Client: A tryptophan on a helix stands out at this site, with acidic and small hydrophobic residues nearby. The target is a metalloregulator, a transcription factor of the ArsR/SmtB family from a species of Demequina.

Its sequence: MDPELEAQLLTQERDARLWAALSHPARRAVLEWLDVGPATATDLAGSISARFGVRRSRASQHLRALAAAGLVRVIHDGSERWYAIADDAALPVARWLRDRGLISERGEGR

The starting antibody Fv: VH: EVQLVQSGAEVKKPGASVKVSCKASGYDFTDDTIYWVRQAPGQGLEWIGEINLQINRKNFNEKFKSRATLTVDTSTSTAYLELSSLRSEDTAVYYCARRGRDTYWGQGTLVTVSS VL: DIQMTQSPSSLSASVGDRVTITCKASQNIEKFLAWFQQKPGKAPKGLIRSASILESGVPSRFSGSGSGTDFTLTISSLQPEDFATYYCQQFSFRSNTFGQGTKVEIK

Here is the predicted structure of the unmutated complex.
């Protein structure tokens, strides 16, 4: 297999997961919750389940989808799994939006 | 416009309790983290604890865990800090603050504990 | 507990100077660090969240950088209204801690 072709396909697949992950309101809510700091897998799944009326297994699927898209990182601290926002995870989305002129070059804190 | 308005100054004797209120306005209180910080005269900032309403979790500085109670009343958008078994070293300005995209602080509440 | 050490404890600078304040964490705190400004008799004011994100209404001469354990607040051109005490705060895990503060005095 051509290594350069394989890298292209993996990038396209990763980008597709990123867009799909951002499309769901429960997953966007998790990203907002994590903006103020990390949280445990248990607490996040509980909050998703309570706020969106879904079973714990579905809530866990949301967390796995965010991790698979590279939007969150899993940090092991003792016996607990913590989730945190991943650095620069949405750069492909931001770049695509900017290239289309869909977001301003001016900063929000001007 | 986001505002956090705290209750007025209190004077207490050692061994008493104090309850400081923090009324929030100008945003959705239920999707928030309210934390409490104090500052003794001439000293730096000291975190007491927080309530994360997004995930229904309270966290405390171990120093205060046995004496501090954090509560909220969502119907009035008001957070409360209660500190019991007061000592003279608890004399400080007590602040509530909101963590989010932007940080907002209450005006502070002076609690004086005098023997 | 995660300890936050600020340096320097104080400094004196002239209007127009570039001022740098550092904050070091005893453990990796990712980017879960905020910077605050406090003037005498006033509540603290938020400047920077998540190590580098400027809060609304904060002048662009303020900037933050770093991740992990080493963090920097920079004022590119000091103004008379910038003399104050500056604090870092970590909020990465179960507890929070503040640095001890850095007092900036204008000559």
């Amino acid at each position: 297999m051509d290594p350069e072709l394989e890298a292209q396909l993996l990038t396209q697949e990763r980008d597709a997961r990123l867009w799909a992950a951002l499309s769901h309101p429960a997953r966007r809510a998790v990203l907002e919750w994590l903006d103020v700091g990390p949280a445990t897998a248990t607490d996040l799944a509980g909050s998703i389940s309570a706020r969106f009326g879904v079973r714990r297994s579905r809530a866990s699927q949301h967390l796995r989808a965010l991790a698979a898209a590279g939007l969150v990182r899993v940090i092991h601290d003792g016996s607990e799994r913590w989730y945190a926002i991943a650095d620069d995870a949405a750069l492909p989305v931001a770049r695509w939006l900017r290239d289309r002129g869909l977001i301003s070059e001016r900063g929000e804190g001007r | 416009e986001v505002q956090l308005v705290q209750s007025g100054a209190e004077v207490k004797k050692p061994g008493a309790s104090v309850k400081v209120s923090c009324k929030a306005s100008g945003y959705d209180f239920t999707d928030d983290t309210i934390y409490w910080v104090r500052q003794a005269p001439g000293q730096g900032l000291e975190w007491i604890g927080e309530i994360n309403l997004q995930i229904n979790r309270k966290n405390f500085n171990e120093k205060f865990k046995s004496r501090a109670t954090l509560t909220v009343d969502t119907s009035t958008s008001t957070a409360y800090l209660e500190l019991s078994s007061l000592r003279s070293e608890d004399t400080a300005v007590y602040y509530c603050a909101r963590r989010g995209r932007d940080t907002y602080w209450g005006q502070g509440t002076l609690v004086t504990v005098s023997s | 507990d995660i300890q936050m050490t600020q340096s320097p404890s104080s400094l004196s600078a002239s209007v127009g100077d570039r001022v740098t304040i550092t904050c070091k964490a005893s453990q990796n705190i990712e980017k879960f660090l905020a910077w605050f400004q406090q003037k005498p008799g006033k509540a603290p004011k938020g400047l920077i969240r998540s190590a580098s994100i400027l809060e609304s209404g904060v002048p662009s001469r303020f900037s933050g950088s770093g991740s992990g354990t080493d963090f920097t607040l920079t004022i590119s051109s000091l103004q008379p209204e910038d003399f104050a005490t500056y604090y870092c705060q970590q909020f990465s895990f179960r507890s929070n801690t503040f640095g001890q503060g850095t007092k900036v005095e204008i000559k």

Consultant: Every structure here is computed, and each binding label comes from assessing a modelled interface rather than from measurement. Numbering is sequential along each chain. I mark antibody residues heavy or light, and the rest are the target's. Each design is compared with the reference, the best so far, initially the starting Fv.

Client: What happens with heavy L53F and R99E?

Consultant: Predicted affinity is lower. The substitutions put an aromatic ring in CDR-H2 and reverse a charge in CDR-H3. Neither this design nor the start settles into a reliable pose, so contacts cannot explain the difference.

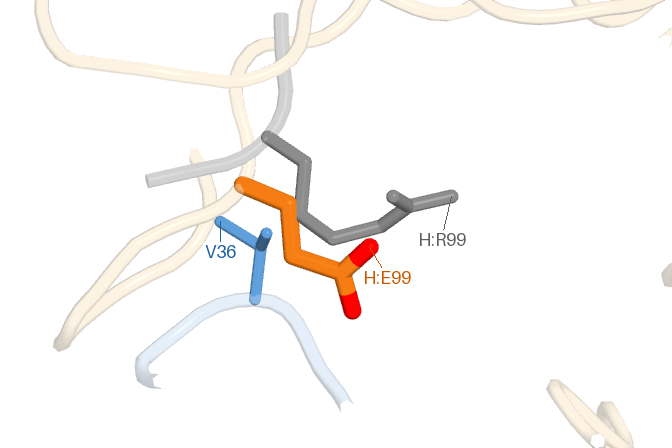
Heavy R99E with the target's Val36, showing the old side chain in gray, the new in orange and the target in blue. Here and below, any dashes link polar atoms that lie close in one sampled model; the text goes by what most predictions agree on, which may be fewer bonds.

Client: And light F32L with R94K?

Consultant: That design is predicted to bind worse. It removes a ring from CDR-L1 and keeps a positive charge in CDR-L3, but its placement is too uncertain to interpret. The start remains the reference.

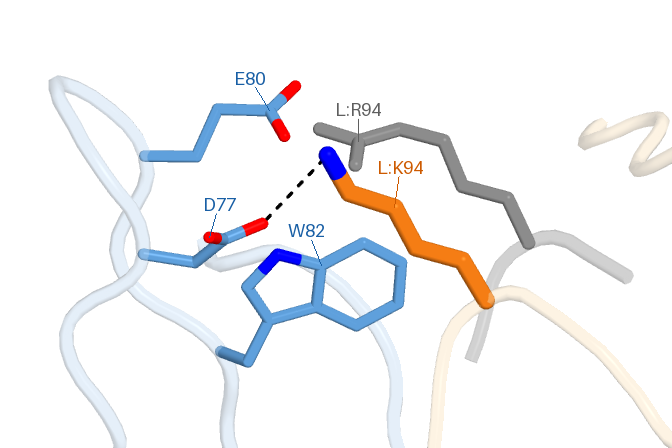
Light R94K with the target's Asp77, Glu80 and Trp82.

Client: How about heavy T30V and R57K?

Consultant: Predicted binding is improved, and a credible pose emerges. Heavy Lys57 in CDR-H2 forms a salt bridge with Asp43, while heavy Val30 in CDR-H1 has a backbone hydrogen bond to Arg51. That bond needs no particular side chain, so the charge pair is a tempting explanation, but the substitutions are not separated. Both carry forward.

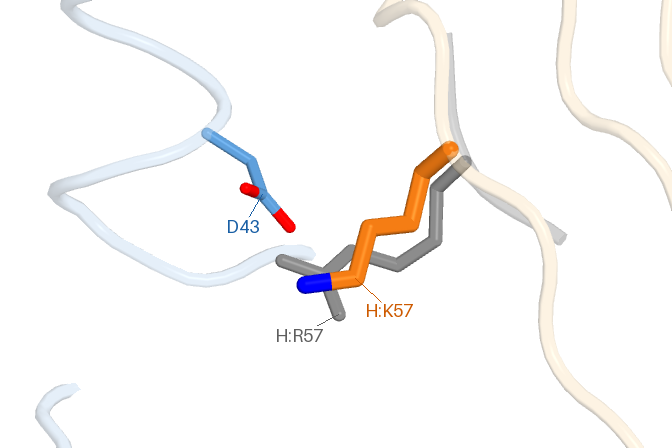
Heavy R57K with the target's Asp43.

Client: What about heavy D31K with light F32G?

Consultant: Predicted affinity is far lower, and the pose is no longer dependable. In the reference, heavy Asp31 forms a salt bridge with Arg51, and light Phe32 rests against Pro38, Ile75 and Ala84. Lysine would set like charges together, and glycine leaves no side chain to cover that hydrophobic patch. Either could be responsible.

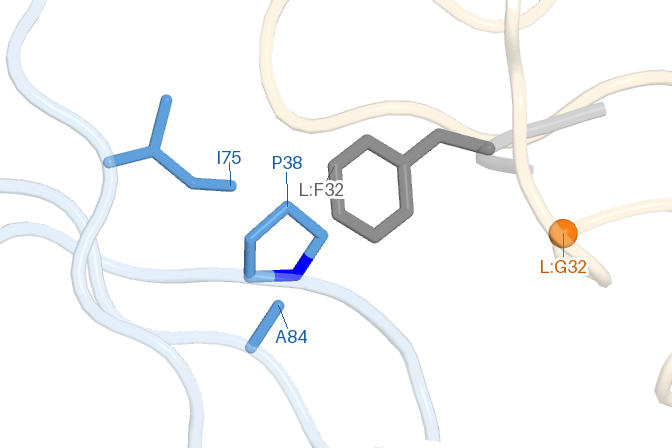
Light F32G with the target's Pro38, Ile75 and Ala84.

Client: Suppose the light chain takes K31I, F32V and F93I.

Consultant: The combination is computed to be strongly unfavorable, with no trustworthy pose. It gives up light Lys31's salt bridge to Asp87, the light Phe32 ring, and the light Phe93 ring lying against Ile75 and Trp82. The replacements are hydrophobic, but presumably too short to reproduce the packing, and none can pair with an acid.

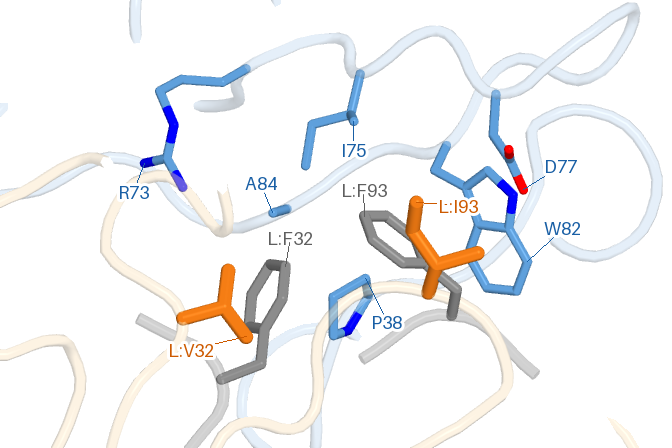
Light F93I and F32V with the target's Pro38, Arg73, Ile75, Asp77, Trp82 and Ala84.

Client: What do heavy Q54M and G100K do?

Consultant: They raise predicted affinity and enter the reference. Heavy Met54 keeps the glutamine's packing on Trp33 and its backbone hydrogen bonds to Ser47 and Arg51, and also reaches Val36. A flexible nonpolar side chain plausibly suits that tryptophan and valine. Heavy Lys100 grazes Val36, as glycine did, and now brushes Glu32 and Asp35, where its charge may help.

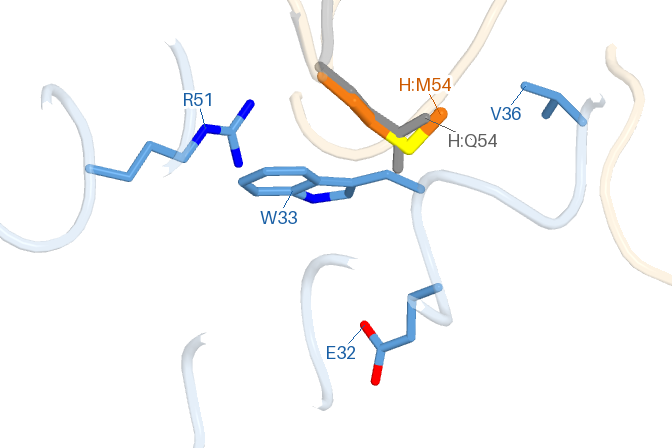
Heavy Q54M with the target's Glu32, Trp33, Val36 and Arg51.

Client: And heavy T33N alone?

Consultant: This design is predicted to bind better and becomes the reference. Threonine in CDR-H1 only skims Val36, whereas asparagine packs against it. The gain belongs to this substitution, and probably reflects a closer fit, since no new hydrogen bond to the target appears.

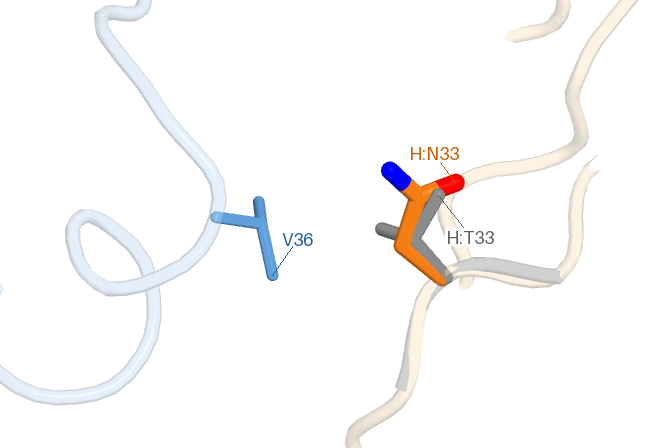
Heavy T33N with the target's Val36.

Client: How does heavy N52S with R99P fare?

Consultant: Predicted binding is sharply reduced. Heavy Ser52 loses the asparagine's faint contact with Val36, while heavy Pro99 packs there more closely than arginine does. Light Arg94 gains a salt bridge to Asp77, but heavy Met54 loses its backbone bond to Arg51. Proline may distort CDR-H3, though these contacts hardly explain so large a drop.

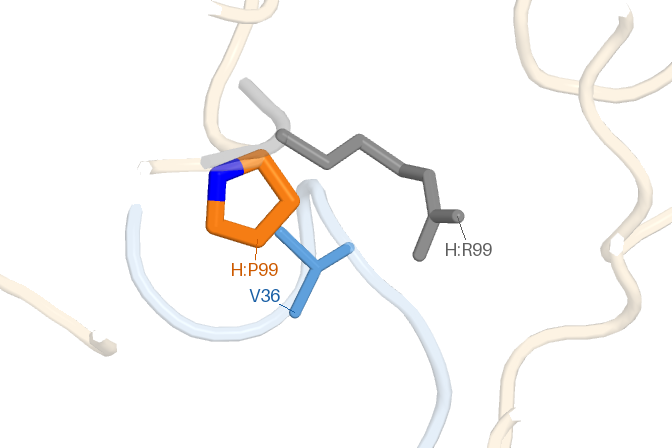
Heavy R99P with the target's Val36.

Client: What about heavy R99K with light F91Y?

Consultant: Predicted affinity is higher, so both are kept. Heavy Lys99 stays at the fringe of Val36, and light Tyr91 in CDR-L3 lies against Val36 and Gly37 just as phenylalanine does. Charge and ring are preserved, and the contacts offer no reason for the gain.

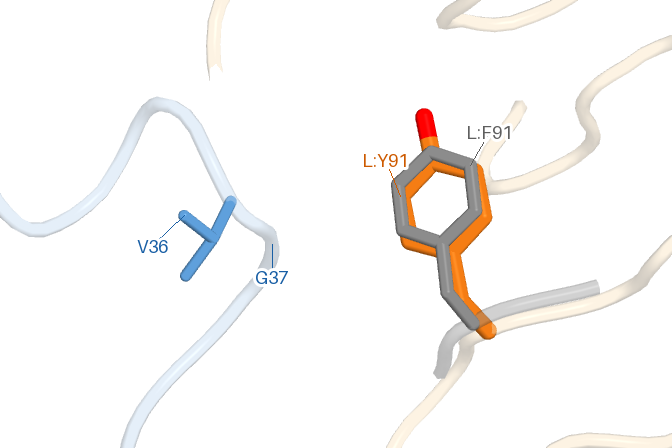
Light F91Y with the target's Val36 and Gly37.

Client: And heavy Y35H with I55K?

Consultant: These are computed to be unfavorable. Heavy His35 loses the tyrosine's glancing contact with Val36. Heavy Ile55 packs against Asp43 and Ser47, whereas lysine lies against Ala39 and Asp43 without forming a salt bridge. Heavy Asp31 gains contact with Trp33, and light Arg94 pairs with Asp77. However, heavy Leu53 and Met54 lose their backbone bonds to Arg51, and the methionine leaves Val36, suggesting that CDR-H2 is seated less well.

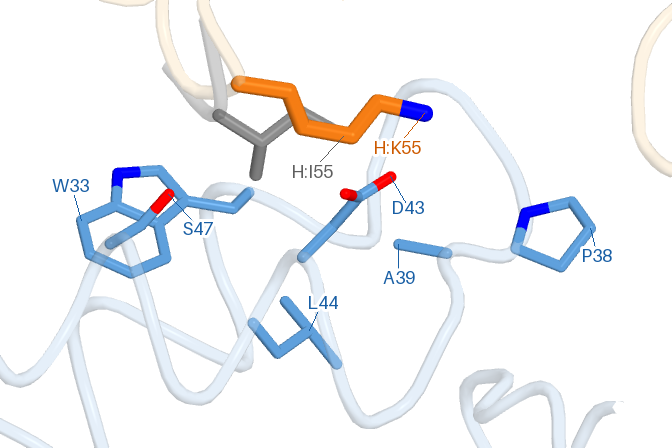
Heavy I55K with the target's Trp33, Pro38, Ala39, Asp43, Leu44 and Ser47.

Client: What comes of heavy V30T and N52K together with light F93R?

Consultant: Predicted binding is improved, making this the reference. Heavy Val30 has come to only graze Arg51, and with the return to threonine the backbone bond is back. Heavy Lys52 brushes Pro38 as well as Val36. Light Arg93 gives up the ring's packing on Pro38 and Ile75, but stays against Trp82 and forms a salt bridge with Asp77. Arginine's length and charge suit a tryptophan beside an acid, which may help offset the loss of light Glu30's salt bridge to Arg73.

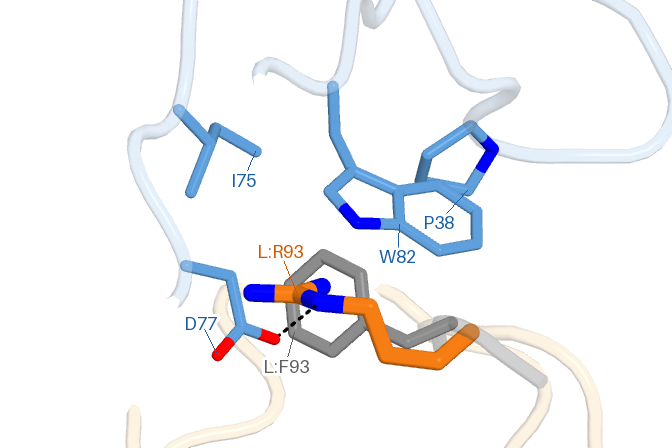
Light F93R with the target's Pro38, Ile75, Asp77 and Trp82.

Client: Does light I53T matter?

Consultant: Predicted binding is essentially unchanged. Neither side chain at this CDR-L2 position makes a lasting contact with the target, which probably explains the indifference. The reference stays.

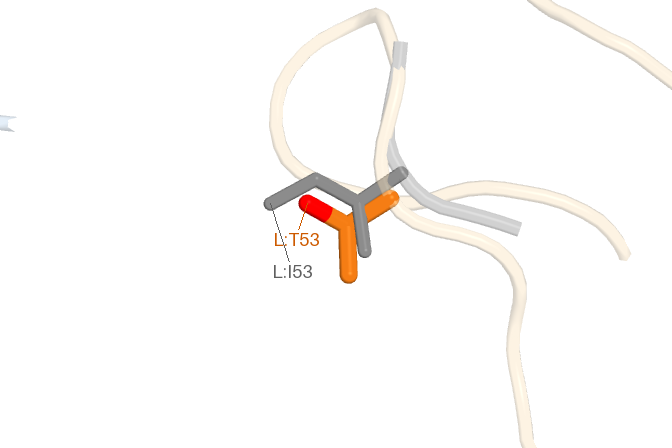
Light I53T, with no target residue near enough to draw.

Client: How about heavy I55L and light R94Y?

Consultant: Predicted affinity is about the same, so neither is adopted. Heavy Leu55 keeps contact with Asp43 and exchanges Ser47 for Leu44. Light Tyr94 replaces the arginine's salt bridge to Glu80 with a hydrogen bond and packing, while still lying against Trp82. Each looks like an even trade, although opposing effects could cancel.

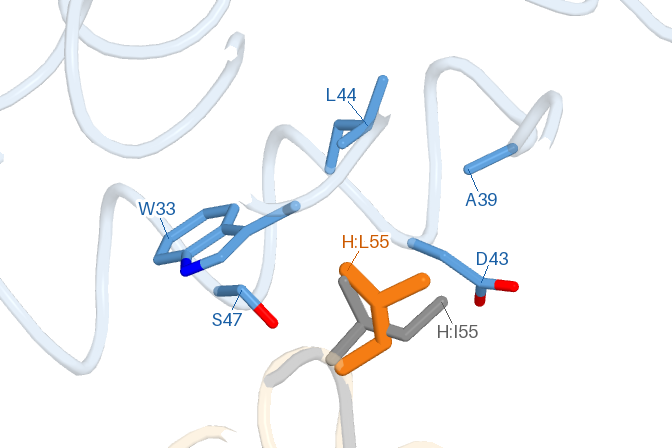
Heavy I55L with the target's Trp33, Ala39, Asp43, Leu44 and Ser47.

Client: And heavy D31R with light E30L?

Consultant: The pair is predicted to bind worse. Heavy Arg31 forms a salt bridge with Glu32 in place of the aspartate's bridge to Arg51. Light Leu30 keeps contact with Ile75 and adds Arg73. Heavy Lys52 gains a hydrogen bond to the Pro38 backbone, and heavy Ile55 shifts from Asp43 to Trp33. Meanwhile heavy Met54 leaves Val36 and light Arg93 leaves Trp82. The new charge pair may come at the expense of the surrounding fit.

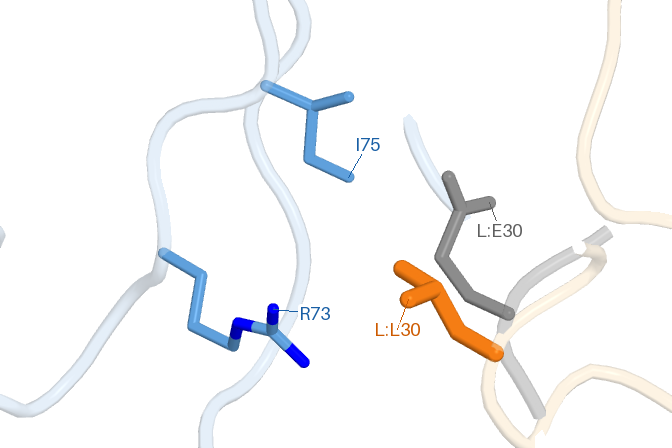
Light E30L with the target's Arg73 and Ile75.

Client: What about light K31R and R93N?

Consultant: Predicted binding is reduced. Light Arg31 retains the lysine's packing and salt bridge with Asp87, but the short, neutral light Asn93 holds neither Asp77 nor Trp82, the likelier cause. Light Glu30 trades Ile75 for a salt bridge to Arg73, and added packing by heavy Lys99 on Val36 and light Phe32 on Gly37 does not appear to compensate.

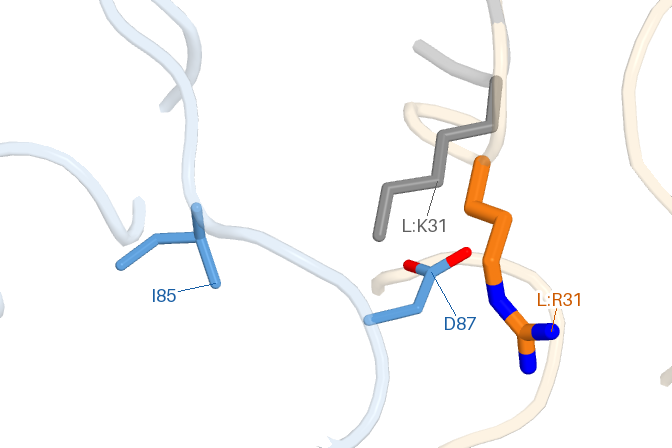
Light K31R with the target's Ile85 and Asp87.

Client: Which design is best overall?

Consultant: The one carrying heavy T33N, N52K, Q54M, R57K, R99K and G100K with light F91Y and F93R. It is predicted to bind far better than the start, with a confidently modelled interface.

Its sequence: VH: EVQLVQSGAEVKKPGASVKVSCKASGYDFTDDNIYWVRQAPGQGLEWIGEIKLMINKKNFNEKFKSRATLTVDTSTSTAYLELSSLRSEDTAVYYCARKKRDTYWGQGTLVTVSS VL: DIQMTQSPSSLSASVGDRVTITCKASQNIEKFLAWFQQKPGKAPKGLIRSASILESGVPSRFSGSGSGTDFTLTISSLQPEDFATYYCQQYSRRSNTFGQGTKVEIK

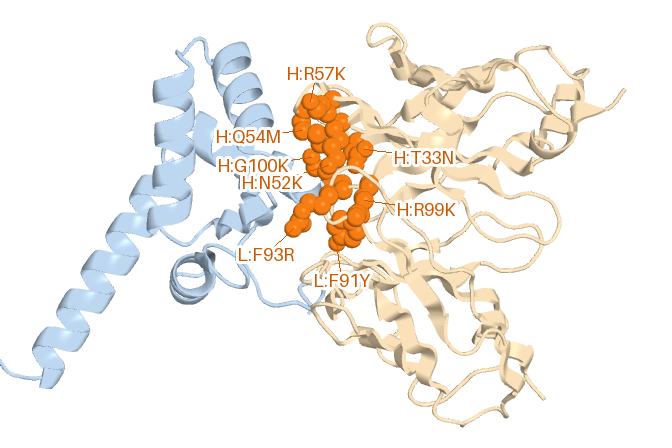
The whole final complex, with the target pale blue, the binder pale orange and side chains that differ from the start as orange spheres.

Client: So what does this target want from a binder?

Consultant: The predictions favor close packing around Val36, complemented by charge pairs. Heavy Met54 covers Trp33 and Val36, heavy Asn33 fits against Val36, and light Tyr91 spans Val36 and Gly37. Light Phe32 supplies a ring for Pro38 and Ala84, and heavy position 55 suits isoleucine or leucine.

Arg51 takes an acid at heavy position 31, plus backbone bonds from heavy Thr30, Leu53 and Met54. The target's acids take long, positive side chains: heavy Lys57 for Asp43, light Lys31 for Asp87, light Arg93 for Asp77 and light Arg94 for Glu80. Both arginines also lie against Trp82, and tyrosine seems tolerated at light position 94.

Most substitutions come in groups, so individual blame is tentative. Still, the predictions argue against shrinking light Phe32, a short side chain at light position 93, a positive charge at heavy position 31 or 55, glutamate or proline at heavy position 99, and changes that pull CDR-H2 away from Arg51 and Val36.